Student: The binder here is meant to cover a mostly helical surface on an AAA family ATPase from the Patescibacteria group.

The target sequence is: MDSHPKLIIVGGSIATGKTTVSKFVAEKTGFVRIALDEIKEALFDVGGYKDRAWSKEIGAATHPVFRQLIQMYLARGESVIADATFIWADDRIWLQEFSERHNAELIQIWMTAEPHVARKRFLERSLTTRHPGHCDSIETVLGEFDERYFSKRIEPLLADVRTHIVDTTDYDAIDLDSIIFFLCQKLNASL

The starting minibinder, 84 residues long, is: DDDDGDNDEYFKFAVAHLIEKLKEKYPDNPDMKKLIDALEKYFKAGDRAGVIAYLAVIFMAEYNGLKELPDLEDFAKALREARQ

Structure prediction before any mutation:
């Protein structure tokens, strides 16, 4: 209850299970969950789908809204679970700025999987369930995935932050209890 | 998600279109109308921070349902403190 809100990031490459873990953490902590992809989809639901230029325009609004929502809760003294890839160096800058400005403790849960496994999952998802607002061709989407994510496992964004790594290469081996244990230690609470 | 939330031209085009669509989505909701009108006021004034603030409020309201709209004065105060 005390003093410092928590800013828990659930980060990592796409198709590594971030949504599943961030929802699990939200269920266990009761903290608000703010997910970048869900904001983008909500913006598409309001604005409609048009073309690639429109997709880029909506994308440009998504990040400012995502950051602002996080900041609004932190400014009220409320803890937040932020769900995004967190692969951009600028993400480190604003996360550290929010931590200092709002006296919030950064906590990092980092999702990883073997790149070939993540790529297969991403491709299957793109062929069956991808939100229609993402209007790029499958070839373009895979090219962007390969450039950003496929060449190597992406390391956690925040080097000096307490971090729990969740490897989802094998869904059946995911240890949800270890996530609870990590959070109990960092939140000084029973979950 | 991928993105580039740093493209000011794309941001302006997105906001102009979103304002039109929000008006279509909520023609009969007086609380949402107040938020959309404020969003449009800041957009016409070229006040990017005000635009972002009111977009965030609108999507927080949609995310939580319209029953839990934040107090605009508390929001404005939090926004000013966050800018510092």
């Amino acid at each position: 209850m005390d003093s410092h809100p928590k800013l828990i990031i659930v980060g990592g490459s796409i198709a590594t299970g971030k949504t599943t873990v961030s929802k699990f953490v939200a269920e266990k902590t009761g903290f608000v969950r703010i997910a970048l992809d869900e904001i983008k989809e909500a913006l598409f639901d309001v604005g409609g789908y048009k073309d690639r230029a429109w997709s880029k325009e909506i994308g440009a609004a998504t990040h400012p809204v995502f950051r602002q929502l996080i900041q609004m809760y932190l400014a009220r003294g409320e803890s937040v679970i932020a769900d995004a890839t967190f692969i951009w160096a600028d993400d480190r800058i604003w996360l550290q700025e929010f931590s200092e400005r709002h006296n919030a403790e950064l906590i990092q849960i980092w999702m990883t999987a073997e790149p070939h496994v993540a790529r297969k999952r991403f491709l299957e998802r793109s062929l069956t369930t991808r939100h229609p607002g993402h209007c790029d061709s499958i070839e373009t989407v895979l090219g962007e995935f390969d450039e950003r994510y496929f060449s190597k496992r992406i390391e956690p964004l925040l080097a000096d932050v307490r971090t729990h790594i969740v490897d989802t290469t094998d869904y059946d081996a995911i240890d949800l209890d270890s996530i609870i244990f990590f959070l109990c230690q960092k939140l000084n609470a029973s979950l | 998600d991928d993105d580039d939330g740093d493209n000011d031209e794309y941001f302006k085009f997105a906001v102009a279109h979103l304002i039109e669509k929000l008006k279509e989505k909520y023609p009969d909701n007086p609380d949402m109308k107040k938020l959309i009108d404020a969003l449009e006021k800041y957009f016409k004034a070229g006040d990017r921070a005000g635009v972002i603030a009111y977009l965030a409020v609108i999507f927080m309201a949609e995310y939580n349902g319209l029953k839990e709209l934040p107090d605009l004065e508390d929001f404005a105060k939090a926004l000013r403190e966050a800018r510092q």

How should I read the comparisons?

Tutor: All the structures and outcomes are computed predictions, untested by experiment. Each mutant is built on the best design so far, the incumbent, and compared with it. Swaps are always in the binder.

Student: What does L18V do in helix 1?

Tutor: The starting design has no reliable placement on the target, so Leu18 has no contacts to describe. The mutant ranks lower and is dropped. Its placement is also uncertain, so contacts cannot tell us why.

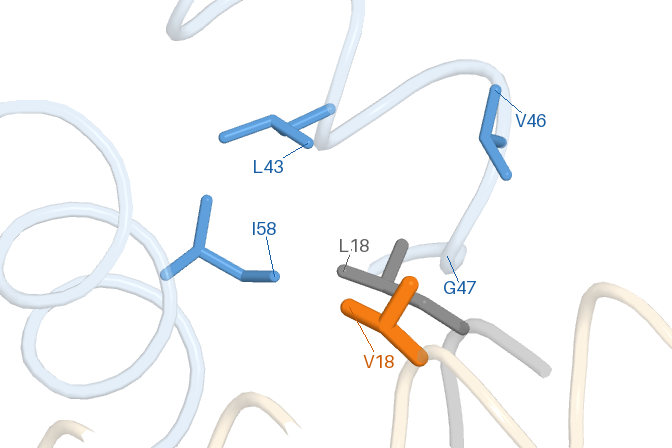
L18V, with the old side chain in gray, the new one in orange, and target Leu43, Val46, Gly47 and Ile58 in blue. Throughout, dashed lines are the polar contacts of just the one model drawn; the text goes by what most predictions agree on, which may be fewer bonds.

Student: And F59V, in helix 3?

Tutor: Phe59 likewise has no dependable contacts. Predicted affinity rises sharply, and this mutant becomes the incumbent. Val59 nestles against the target's Ile39, Leu43 and Val65. This hydrophobic patch probably suits a compact aliphatic side chain and lacks room for a phenyl ring.

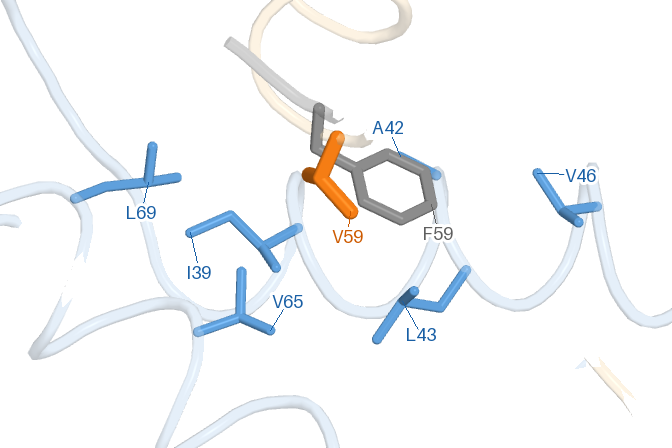
F59V among target residues including Ile39, Leu43 and Val65.

Student: What about F11Y, which adds a hydroxyl in helix 1?

Tutor: Phe11 rests on the target's Ala61. The swap is expected to hurt, so phenylalanine stays. Tyr11 holds no consistent contact, and binder Tyr10 loses target Lys56, although the binder's N-terminus gains contacts. The hydroxyl may be poorly accommodated against a nonpolar surface.

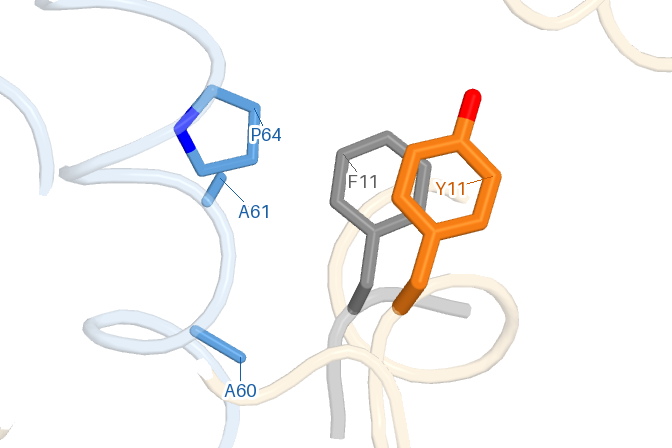
F11Y beside target Ala60, Ala61 and Pro64.

Student: How do Y10D and Y63Q fare together?

Tutor: Tyr10 in helix 1 lies against target Lys56 and Glu57, while Tyr63 in helix 3 touches and hydrogen-bonds to target Glu38. Predicted binding is improved, and both swaps carry forward. Asp10 still touches Glu57, despite their like charges, and Gln63 only grazes the target. Binder Phe75 gains contact with target Tyr73. Shedding bulk may let the helices settle differently, but neither swap can be credited alone.

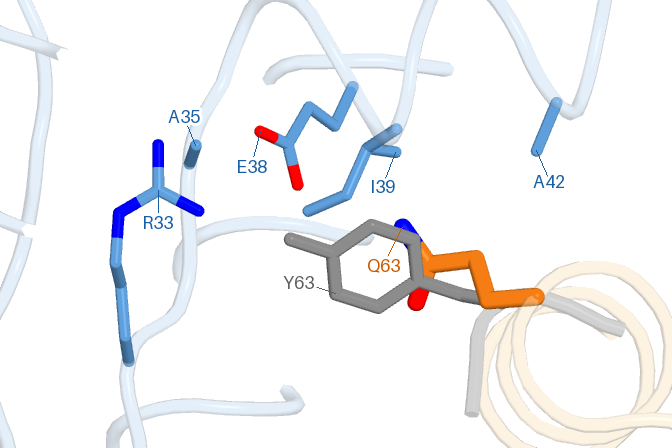
Y63Q near target Glu38, Ile39 and Ala42.

Student: What happens with D2F in the N-terminal loop?

Tutor: Asp2 just brushes target Arg52 and Arg148. Predicted binding is essentially unchanged, and the incumbent stays. Phe2 reaches a broad patch including target Ile14, Phe122 and Phe145, with a backbone hydrogen bond to Arg148. Perhaps the cost of ordering a flexible tail cancels what those contacts offer.

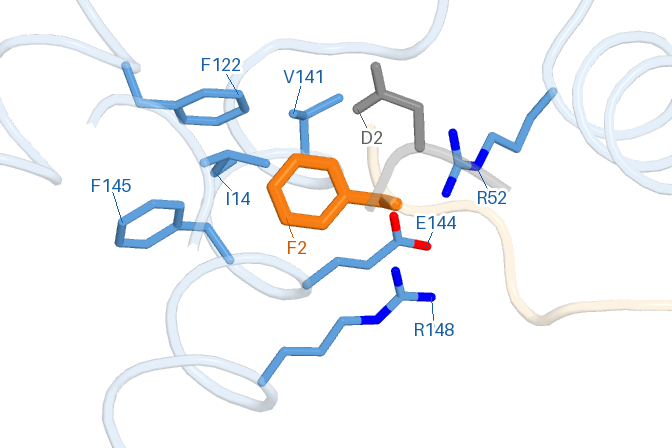
D2F with target residues including Ile14, Phe122, Phe145 and Arg148.

Student: Suppose D10Y, F13K and A53E come together?

Tutor: Asp10 sits against target Glu57, which Phe13 only skims, and Ala53 in helix 3 hardly reaches target Gln68. The combination is expected to enhance affinity and becomes the incumbent. Tyr10 regains target Lys56, Lys13 lies against Glu57, and Glu53 remains peripheral. In helix 4, Ala78 gains target Ala75, and Leu79 trades target Met72 for Gln71. Removing an acid and adding a base near Glu57 makes electrostatic sense, though no swap is isolated.

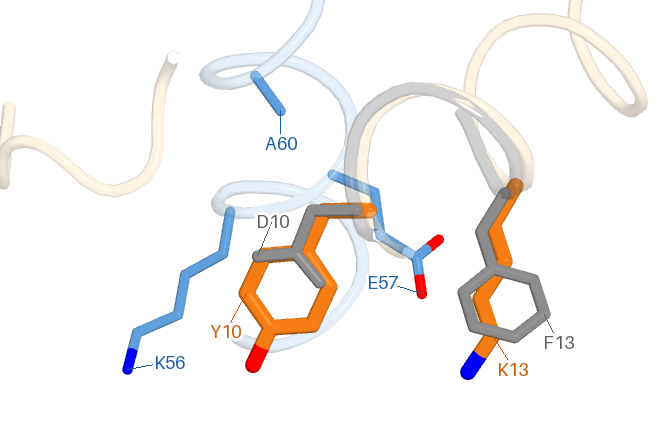
D10Y and F13K beside target Lys56, Glu57 and Ala60.

Student: What does R48Y do in helix 3?

Tutor: Arg48 makes only glancing contact with target Pro64. The mutant ranks about level and is not kept. Tyr48 finds no lasting partner, suggesting that this position contributes little to the interface.

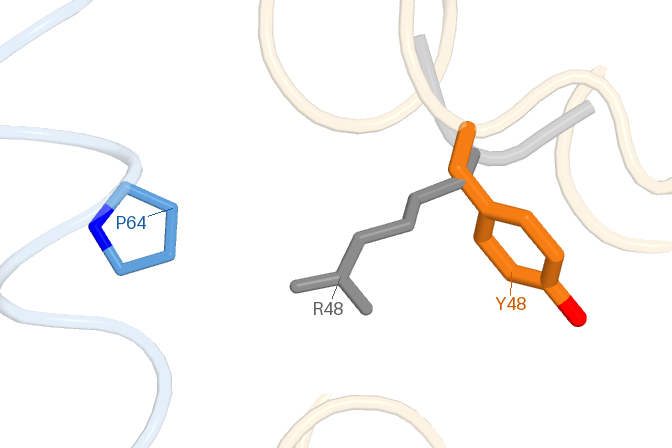
R48Y near target Pro64.

Student: And A14W, in helix 1?

Tutor: Ala14 sits against target Glu57. Predicted affinity falls steeply, so alanine stays. Trp14 reaches target Leu43, Trp54, Ile58 and Ala61, but binder Tyr10 loses target Lys56, and binder Phe11 loses target Ala60 and Pro64. The large ring probably props the helix away from the surface its neighbors use.

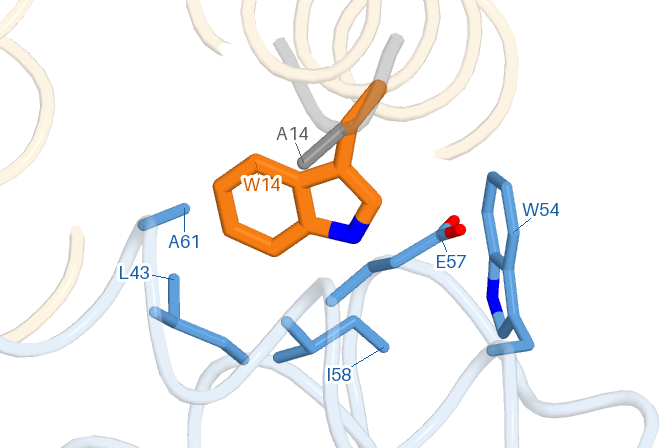
A14W among target Leu43, Trp54, Glu57, Ile58 and Ala61.

Student: How about H17L with Q63L?

Tutor: His17 in helix 1 touches target Gly47 and Trp54 and hydrogen-bonds to the Gly47 backbone. Gln63 skims target Glu38, Ile39 and Ala42. Predicted affinity holds about steady, leaving the incumbent in place. Leu17 keeps only Trp54, while Leu63 settles against Glu38 and Ala42. A loss and a gain may cancel, or neither may matter much.

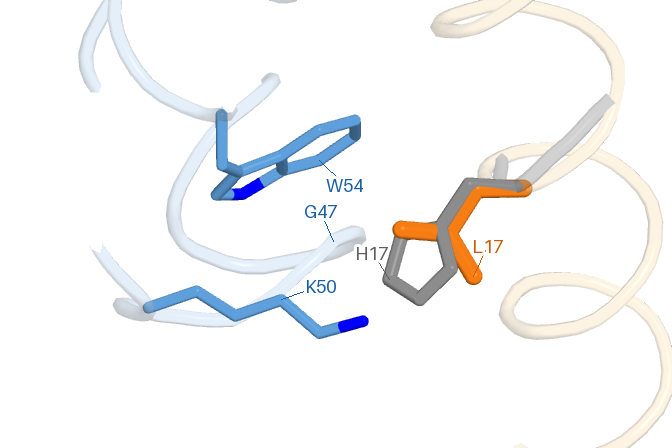
H17L beside target Gly47, Lys50 and Trp54.

Student: What of A14N, joined by A82Y and R83Y in helix 4?

Tutor: Ala14 contacts target Glu57, Ala82 brushes target Arg101 and His102, and Arg83 has no regular partner. This mutant ranks far lower and is discarded. Asn14 hydrogen-bonds to the Glu57 backbone, Tyr82 meets target Ala75 and His102, and Tyr83 meets target Gln71 and Arg101. Yet binder Tyr10 and Phe11 again lose contacts. That resemblance to A14W suggests crowding at position 14, although the new tyrosines may share the blame.

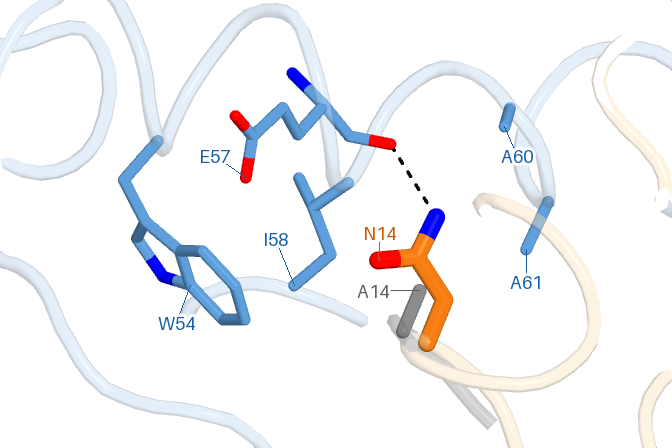
A14N with target residues including Trp54, Glu57 and Ala61.

Student: And Y10D paired with H17F?

Tutor: Tyr10 covers target Lys56 and Glu57, and His17 engages target Gly47 and Trp54. The pair is expected to make little difference and is not adopted. Asp10 puts its charge near Glu57, while Phe17 lacks the hydrogen bond but touches Gly47, Trp54 and target Lys50. Both positions seem tolerant, unless the effects offset each other.

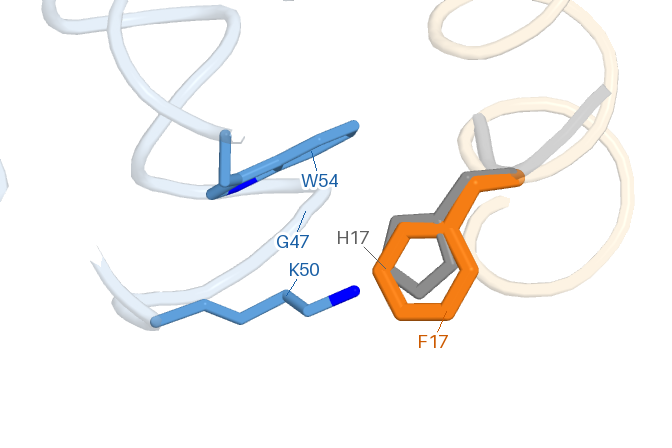
H17F beside target Gly47, Lys50 and Trp54.

Student: What does A14L do by itself?

Tutor: It replaces the methyl group resting on target Glu57. The swap is expected to reduce affinity, and the incumbent stands. Leu14 adds target Trp54, Ile58 and Ala61, but binder Tyr10 and Phe11 lose the same contacts as with tryptophan. Aromatic, polar and aliphatic replacements all accompany such losses, so size is the likely problem.

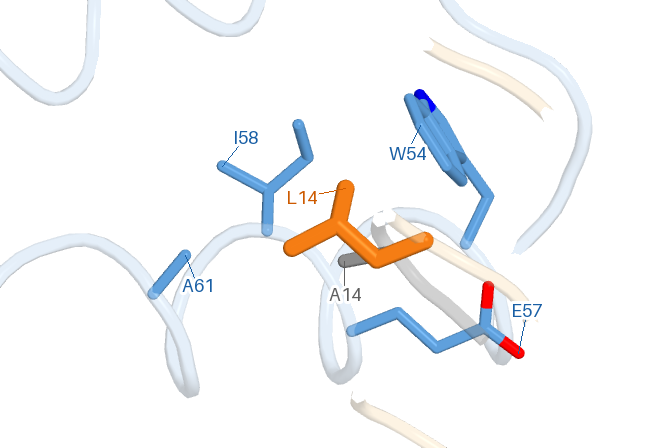
A14L among target Trp54, Glu57, Ile58 and Ala61.

Student: How does K13N with L18Y compare?

Tutor: Lys13 lies on target Glu57, and Leu18 fits among target Leu43, Val46 and Ile58. Predicted binding is greatly reduced, so neither swap is kept. The binder adopts a different pose, with Asn13 making no stable contact and Tyr18 retaining only Val46. Tyrosine may fit that hydrophobic patch poorly, though losing the lysine could also matter.

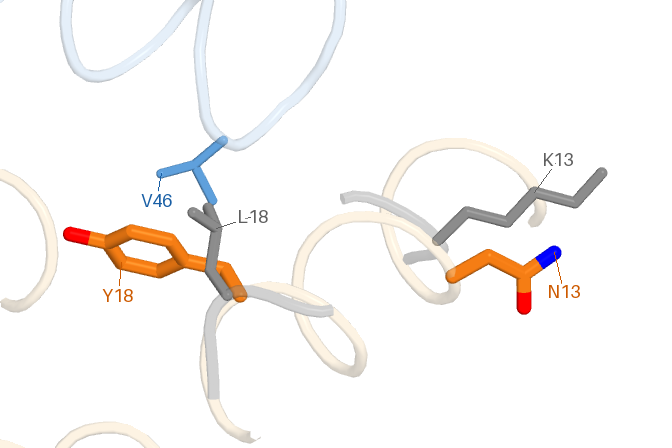
L18Y and K13N with target Val46, the old binder overlaid on the new pose.

Student: What about G5D, V59I and E62L?

Tutor: Gly5 in the loop has no steady partner, Val59 contacts target Ile39, Leu43 and Val65, and Glu62 in helix 3 leans on target Val46. The ranking hardly moves, and the incumbent remains. Ile59 keeps Leu43 and Val65 and trades Ile39 for target Ala42, while Asp5 and Leu62 only graze the target. The patch apparently accepts another branched aliphatic residue.

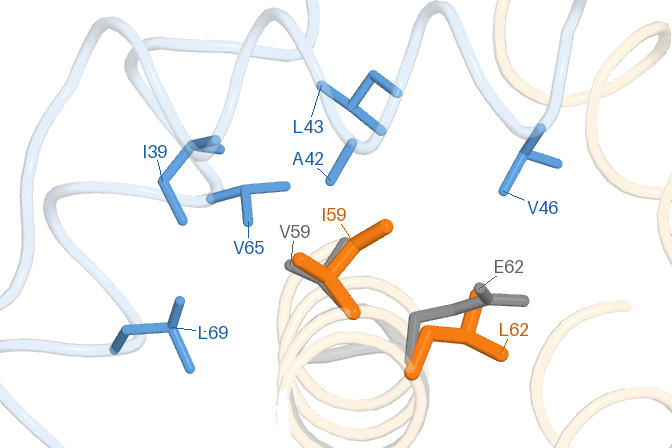
V59I and E62L with target residues including Ala42, Leu43, Val46 and Val65.

Student: And Y10Q with V59E?

Tutor: Tyr10 rests on target Lys56 and Glu57, and Val59 occupies its hydrophobic patch. The pair is expected to hurt badly and is dropped. Gln10 keeps Glu57, while Glu59 touches target Ile39 and Leu69 but loses Leu43 and Val65. Burying a carboxylate is costly and is the likelier cause, since position 10 appears tolerant in other mutants.

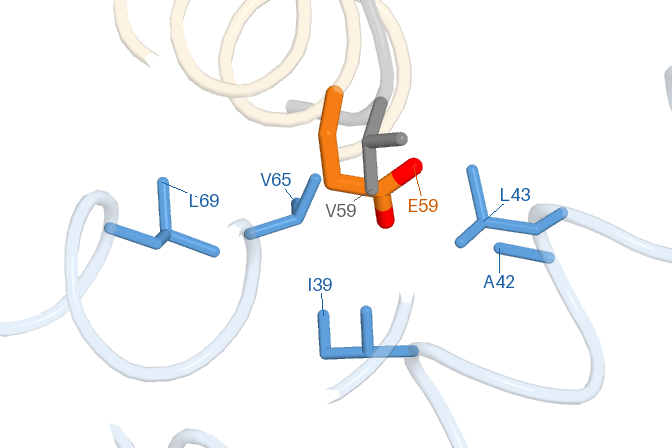
V59E among target Ile39, Ala42, Leu43, Val65 and Leu69.

Student: What happens with I52L and Q63K in helix 3?

Tutor: Ile52 lies against target Pro64 and Gln68, and Gln63 lightly touches the area around target Glu38. Predicted binding is about the same, so neither carries forward. Leu52 keeps both partners, and Lys63 forms a salt bridge with Glu38. Exposure to water may limit that bridge's value, or contacts lost by binder His17 and Met60 may offset it.

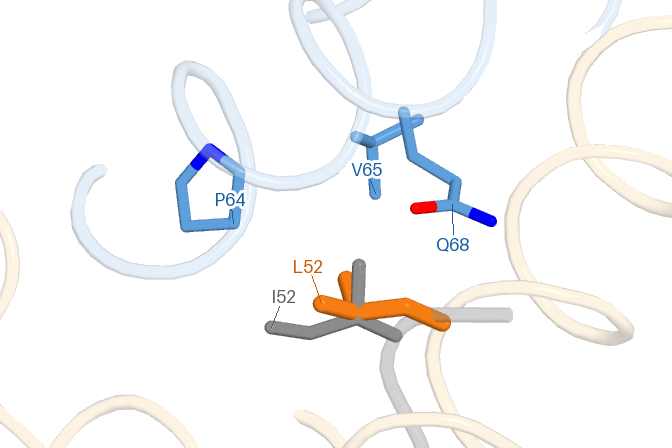
I52L beside target Pro64, Val65 and Gln68.

Student: Which design ranks highest overall?

Tutor: The incumbent carrying F13K, A53E, F59V and Y63Q, with Tyr10 restored. It ranks far higher than the start and has a confidently predicted interface.

Its sequence is: DDDDGDNDEYFKKAVAHLIEKLKEKYPDNPDMKKLIDALEKYFKAGDRAGVIEYLAVIVMAEQNGLKELPDLEDFAKALREARQ

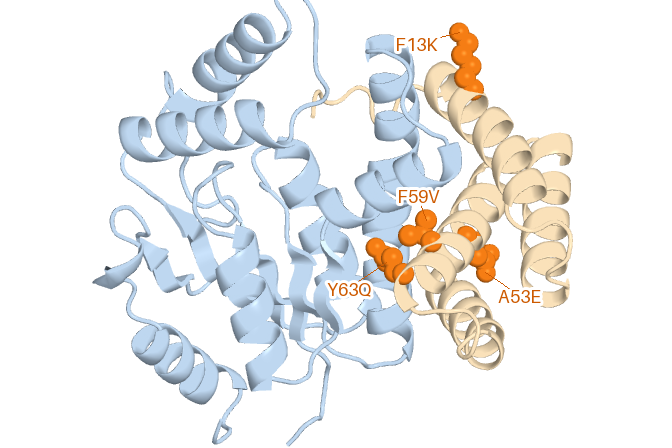
The whole final complex, with the target pale blue, the binder pale orange, and side chains that differ from the start as orange spheres.

Student: So what does this target want from a binder?

Tutor: The predictions favor well-fitted hydrophobic side chains over the target's Ile39, Leu43, Val46, Ile58 and Val65. On the binder, that means valine or perhaps isoleucine at 59, and leucine at 18. They also favor a small alanine at 14 and phenylalanine at 11, against target Ala60, Ala61 and Pro64. Binder Leu55, Met60 and Phe75 extend the modelled interface across target Val65, Leu69, Met72 and Tyr73, though no swap probes them. Lysine at 13 plausibly suits target Glu57, while binder positions 2, 10, 17, 48, 52 and 63 appear to allow some variety.

The predictions argue against bulk at 14, a ring or an acid at 59, tyrosine at 11, and valine or probably tyrosine at 18. They favor preserving the close fit of helices 1 and 3 over adding contacts that disturb it.